Scientist: One lysine on a target strand is ringed by binder side chains and backbone. It belongs to a DUF3297 family protein from Alphaproteobacteria, possibly a single domain of it.

The target reads: MTSPDIALPDRLSVDPDSPFHDEALLAKGIGIRFNGVEKTNVEEYCLSEGWVRVAAGAAKDRFGKQMTIKLKGKVEAFLKGE

The starting 75-residue minibinder reads: SNYDNAGRGSLRSPAMVRSIISLAREGLDNILTNPDITKDDVREFRAFLREFRFLRIDNGYVEYLKYVDEIMAAL

Computed backbone of the complex, before any changes:
């Protein structure tokens, strides 16, 4: 007897201007593991392409955009509390 | 004199600087070790490093830019 799990999307972004943004899902609390280790400051992930986009804290570039980099590797997403 | 820290909030906080440096090291390791890295990935990382000069973070990352340029030429 198993309960159905909520299916997490292949790609999800915290950026409200992104087509991959889902505010209701993000409000549930999403965790990310990158190469087997839980990772914070993840702004966006993509499971099928295998990357996360990570912010450098609150840092902004000279144009006022959040400073981020993309890291390629094994990505797992989960609902916190699992 | 500390003219850079007047009224700018968190632009130069030690925690923010540490986060930026830590992420730069992680990004460099990623482009060196992941076999799926493309020229576009390296260009994006280079743009991230170039912002260090505008943030007035220690210029030690000029060496990282030279290394990134060598990686780009090899791809």
């Amino acid at each position: 007897m198993t309960s159905p799990d909520i299916a997490l999307p292949d790609r999800l972004s915290v950026d409200p201007d992104s087509p991959f943004h889902d505010e209701a899902l993000l409000a549930k609390g999403i965790g990310i593991r990158f190469n087997g280790v839980e990772k914070t400051n993840v702004e966006e992930y993509c499971l099928s392409e295998g990357w996360v986009r990570v912010a450098a804290g609150a840092a902004k570039d000279r144009f006022g955009k959040q400073m981020t980099i993309k890291l390629k590797g094994k990505v797992e997403a989960f609902l916190k509390g699992e | 004199s500390n003219y850079d820290n007047a009224g700018r909030g968190s632009l130069r906080s030690p925690a923010m600087v540490r986060s930026i440096i830590s992420l730069a090291r992680e990004g460099l390791d990623n482009i060196l070790t992941n076999p799926d890295i493309t020229k576009d990935d390296v260009r994006e990382f280079r743009a991230f490093l170039r912002e260090f000069r505008f943030l007035r973070i220690d210029n030690g990352y000029v060496e990282y830019l030279k290394y990134v340029d060598e990686i780009m030429a090899a791809l």

Colleague: That lysine is K72, which meets the binder's first helix, second helix and connecting loop. Every structure and outcome here comes from prediction rather than measurement.

Scientist: Do the binder edits M16I and N30W outperform the starting design?

Colleague: They are predicted to underperform badly, with no reliable pose. In the first helix, M16 touches target A59, while N30 touches target L71 and hydrogen-bonds to K72's backbone. Tryptophan may be too bulky to keep that bond.

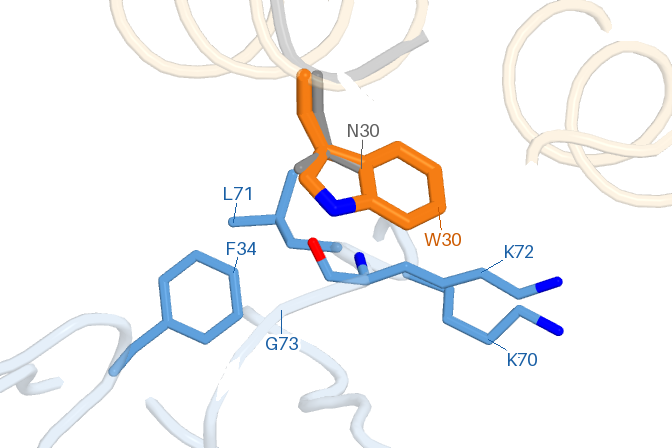
N30W overlaid on the earlier pose near target L71 and K72, with the old side chain gray, the new orange and target residues blue. Throughout, dashed lines are the polar contacts of just the one model drawn; the description keeps to bonds found in a majority of the models.

Scientist: Will M16W, N30Y and E51Q let it engage more strongly?

Colleague: No, far less strongly in the model, which cannot place it confidently. Besides enlarging positions 16 and 30, this step removes the charge pairing second-helix E51 with target R62.

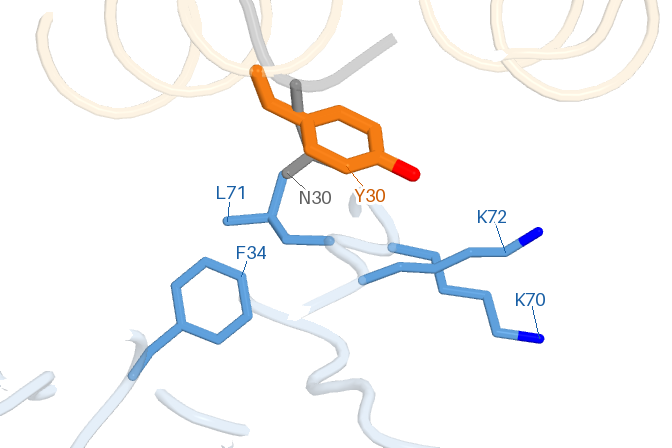
N30Y near target L71 and K72.

Scientist: If it carried F48L and L55V, would binding strengthen?

Colleague: No, predicted binding weakens. Second-helix F48 covers target M67, T68 and I69, but leucine reaches only I69. Valine merely grazes M67, where L55 rests, and E51's salt bridge goes. Smaller side chains probably underfill this hydrophobic patch.

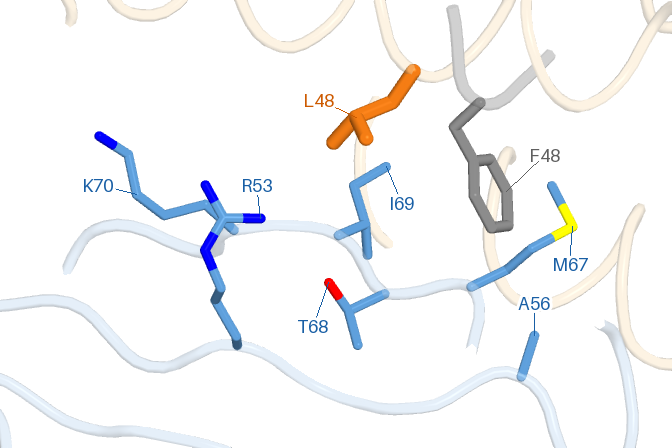
F48L beside target M67, T68 and I69.

Scientist: Does a variant with D36R, F48I and E51W beat the incumbent, still our starting design?

Colleague: It is predicted to fall short. Loop position 36 loses its backbone hydrogen bond to target K72, and I48 misses T68. W51 bonds to target K60's backbone but cannot form a salt bridge with R62.

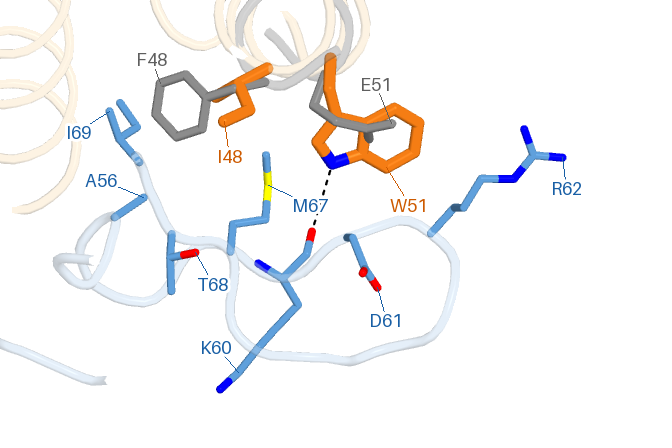
E51W and F48I near target K60, R62, M67 and I69.

Scientist: Will G27D, T38A and E51G tighten its hold?

Colleague: No, the predicted hold is far weaker, without a dependable pose. First-helix G27 and loop T38 only brush the target. Aspartate may crowd target I69 and L71, while glycine at 51 removes R62's partner and could loosen the helix.

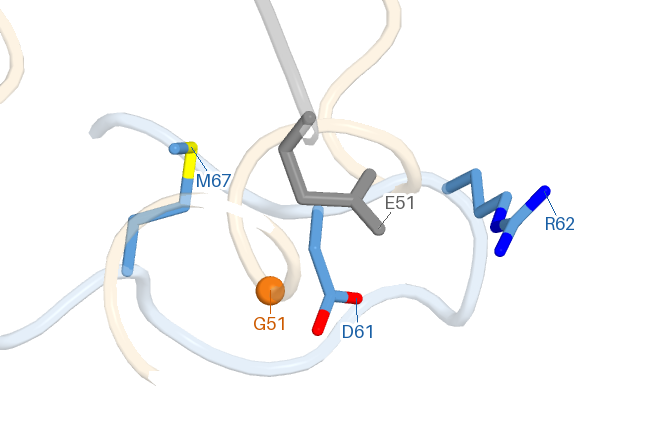
E51G overlaid on the earlier pose near target D61, R62 and M67.

Scientist: With I20L, N34L and E44V, would binding improve?

Colleague: No, it is expected to weaken sharply, and no convincing pose emerges. First-helix I20 rests on target A56 and A59. Loop N34 bonds to K72's backbone, and second-helix E44 pairs with target R53, polar roles that hydrocarbon side chains cannot fill.

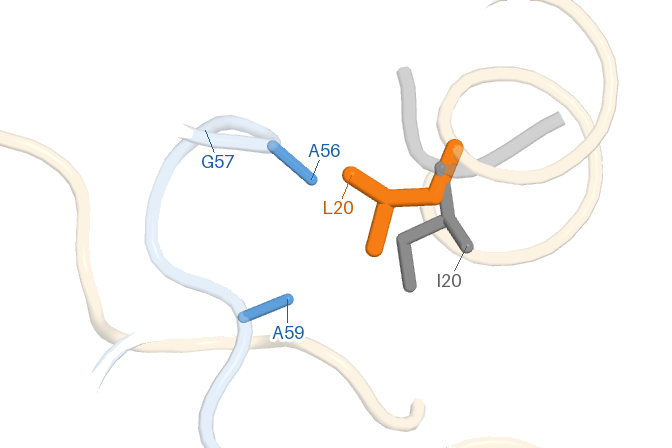
I20L overlaid on the earlier pose near target A56, G57 and A59.

Scientist: Do N30W, D41Q and E44W outperform the incumbent?

Colleague: They underperform greatly in the prediction, leaving the pose uncertain. Second-helix D41 pairs with target K70 and K72. Neutralizing both it and E44 probably suits this positive surface poorly, though N30W confounds that reading.

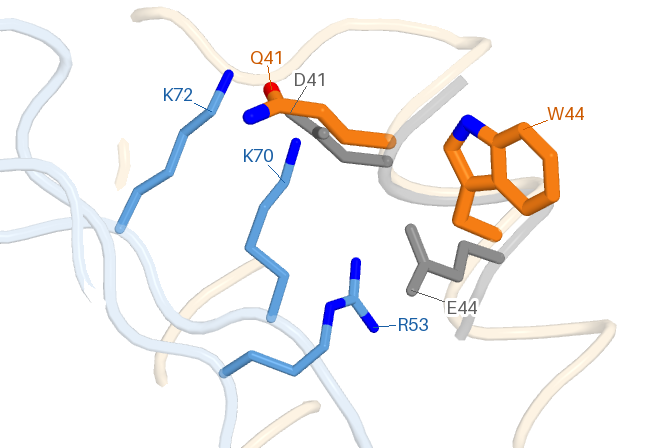
D41Q and E44W overlaid on the earlier pose near target R53, K70 and K72.

Scientist: Will R8K, S10G and E44D strengthen engagement?

Colleague: Yes, predicted engagement is stronger, making this the incumbent. The shorter D44 keeps the salt bridge to target R53 and adds a hydrogen bond to K70's backbone. That may help, but the loop edits at 8 and 10, despite making no lasting contact, could also contribute.

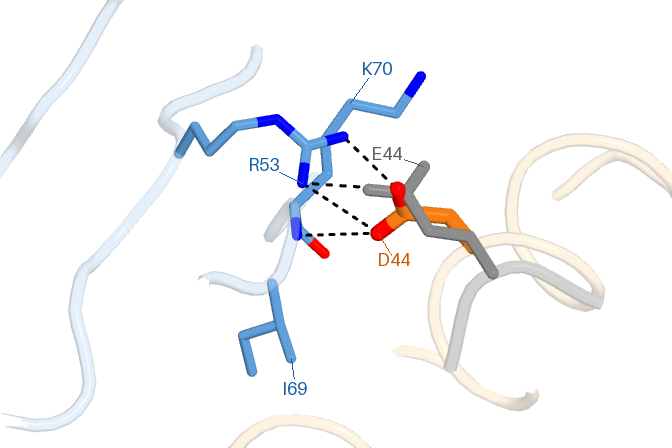
E44D beside target R53 and K70.

Scientist: If we add E26Y, G27F and N30Y, would it bind better?

Colleague: No, far worse by prediction, with no trustworthy pose. First-helix E26 gives up the charge that pairs with target K39, and the new rings probably crowd the area around L71.

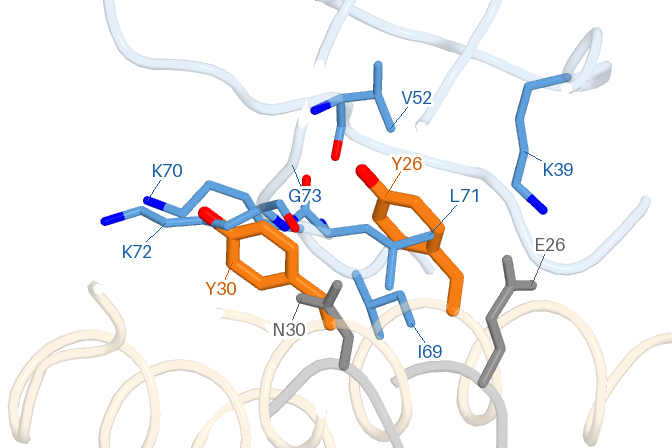
N30Y and E26Y overlaid on the earlier pose near target K39, L71 and K72.

Scientist: Do I37F and F54L outperform the incumbent?

Colleague: They do in the model, and both carry forward. Loop position 37 still touches target K72, while second-helix position 54 lets go of R62. The pose shifts, bringing binder F45 onto target I69 and moving M16 and I20 off A59. The new seating may explain the gain.

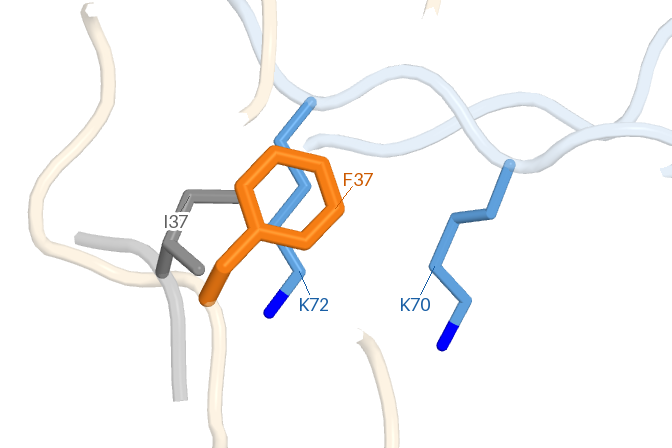
I37F beside target K70 and K72.

Scientist: Will N34M and F45W make it bind more strongly?

Colleague: No, much less strongly, the prediction says. M34 touches target K72 but loses asparagine's backbone bond. W45 still meets I69, though its bulk may drive the accompanying shift, which takes binder I20 off target A56.

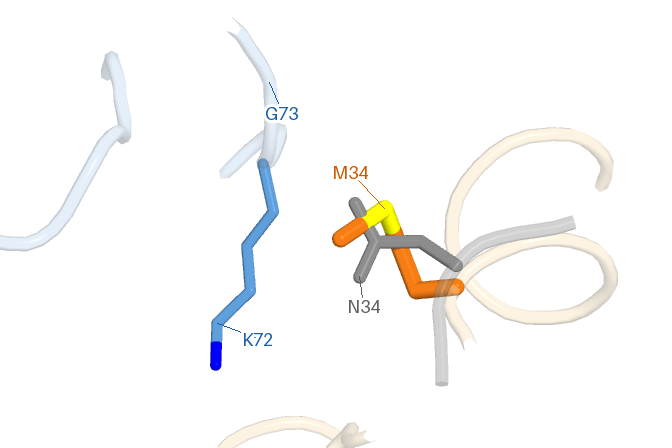
N34M beside target K72 and G73.

Scientist: Would binding strengthen with N30S and F48W?

Colleague: No, computed binding drops steeply. S30 keeps the bond to target K72's backbone but packs less, and W48 trades target A56 for T68. The pose moves and E51 loses its bonds to R62, so a larger ring may disturb neighbors.

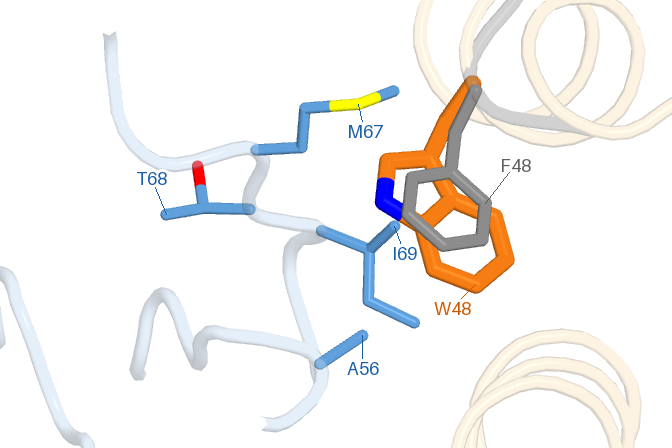
F48W near target A56, M67, T68 and I69.

Scientist: Do A24V, F37I and D44E surpass the incumbent?

Colleague: They are predicted to trail it by far. I37 still touches target K72, and E44 forms salt bridges with R53 and K70, where D44 now only grazes R53. But first-helix position 24 loses its faint touch on I69, the pose shifts, and binder I20 and D36 lose their contacts. Extra salt bridges evidently guarantee nothing.

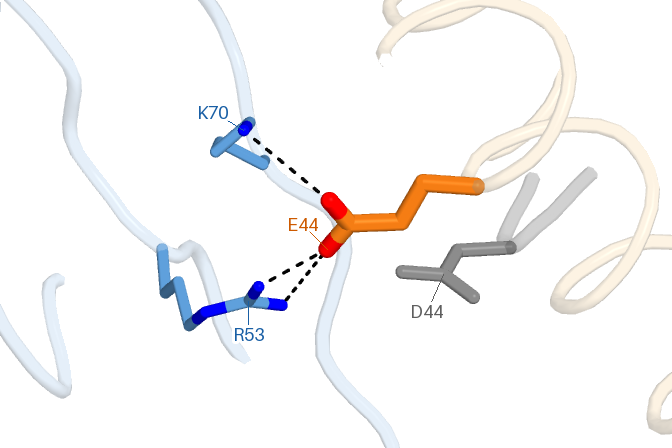
D44E beside target R53 and K70.

Scientist: Will I20Y, L23I and E51Q give stronger engagement?

Colleague: No, modelled engagement is weaker. Y20 reaches beyond target A56 to A59 and M67, but first-helix position 23 loses V54, and Q51 loses D61 and R62. Those losses seem to outweigh the extra reach.

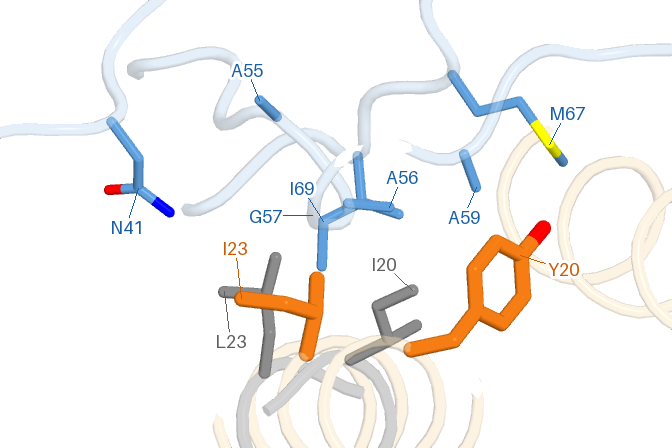
L23I and I20Y near target A56, A59, M67 and I69.

Scientist: If it carried F37I, D40E and R56L, would binding get stronger?

Colleague: Yes, the prediction improves, and this becomes the incumbent. Position 37 stays on target K72, and second-helix positions 40 and 56 make no steady contact before or after. Binder G9 gains a backbone-to-backbone hydrogen bond with target K60, but the edited residues' own contacts don't explain the gain.

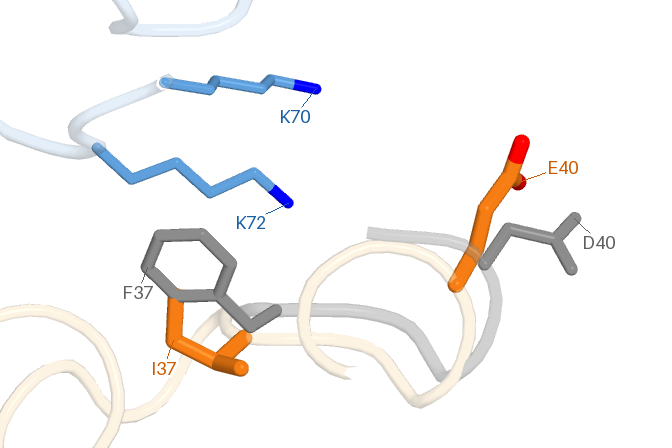
F37I and D40E near target K70 and K72.

Scientist: Do I20L, L23N and L55I outperform that design?

Colleague: They underperform heavily in the model. L20 loses target G57, while I55 adds D61. N23 bonds to A55's backbone but abandons V54, A56 and I69, probably a poor trade on a nonpolar surface. The pose shifts, breaking G9's bond and D44's salt bridge.

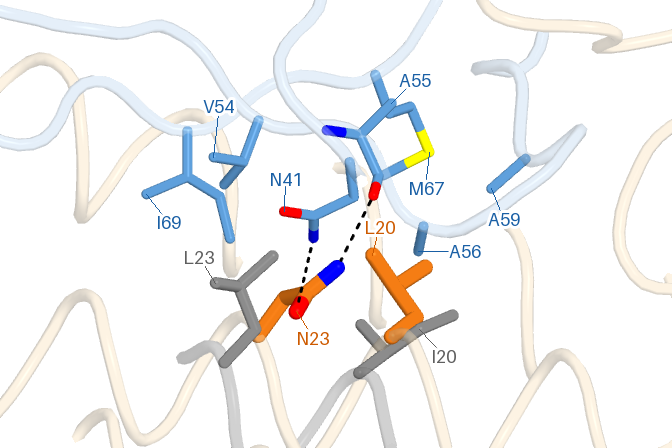
L23N and I20L near target V54, A55, A56 and I69.

Scientist: Will I37R, D41N and F45N strengthen its grip?

Colleague: No, the expected grip is weaker. R37 leaves target K72, perhaps repelled, and N41 forfeits the salt bridges to K70 and K72. N45 keeps I69 and bonds to K70's backbone, but binder G9 and D36 lose their hydrogen bonds.

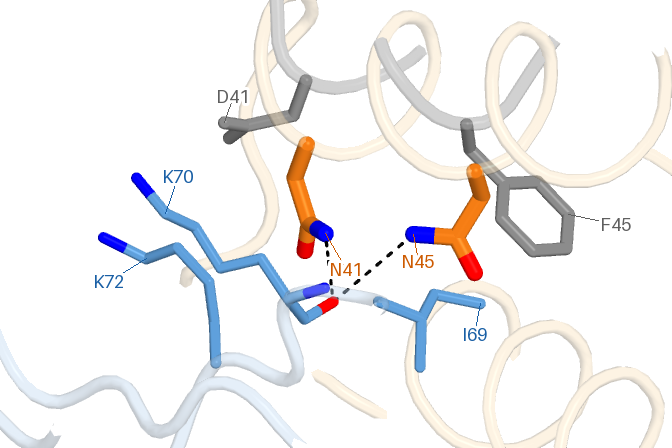
D41N and F45N near target I69, K70 and K72.

Scientist: With L23Y, E51N and F52Y, would binding improve?

Colleague: No, predicted binding falls sharply. Y23 sits on target A56 and G57, leaving V54 and I69, and N51 loses the R62 salt bridge. Second-helix position 52 only skims M67 either way, so the other edits are likelier causes.

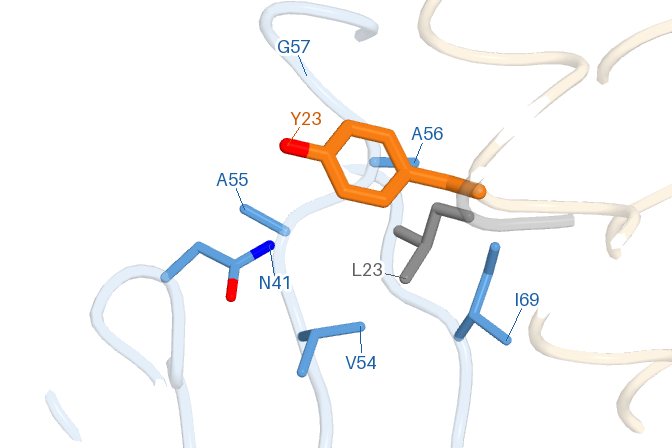
L23Y near target V54, A56, G57 and I69.

Scientist: Which design comes out best overall?

Colleague: The one carrying R8K, S10G, D40E, E44D, F54L and R56L, with position 37 back to isoleucine. It is predicted to bind far better than the start, with a confident interface.

Its sequence is: SNYDNAGKGGLRSPAMVRSIISLAREGLDNILTNPDITKEDVRDFRAFLREFRLLLIDNGYVEYLKYVDEIMAAL

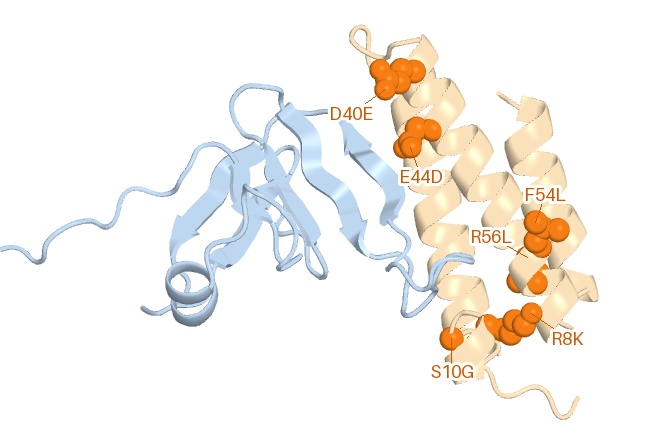
The final complex, with the target pale blue, the binder pale orange and side chains that differ from the start as orange spheres.

Scientist: So what does this target want from a binder?

Colleague: Edits came in groups, so individual preferences are inferences. The predictions favor a hydrophobic center: binder I20 and L23 against target V54 to G57, F45 and F48 on I69, and F48 and L55 on M67. Around it they favor acids facing the target's basic residues: E26 to K39, D41 to K70 and K72, D44 to R53, and E51 to R62. Target K72 suits hydrogen bonds from N30, N34 and D36's backbone, with a nonpolar residue at 37, while binder G9 pairs with K60's backbone. The predictions disfavor aromatic rings at 30, replacing N34 with a hydrophobe, neutralizing those acids, and swapping L23 or F48 for the other shapes tried.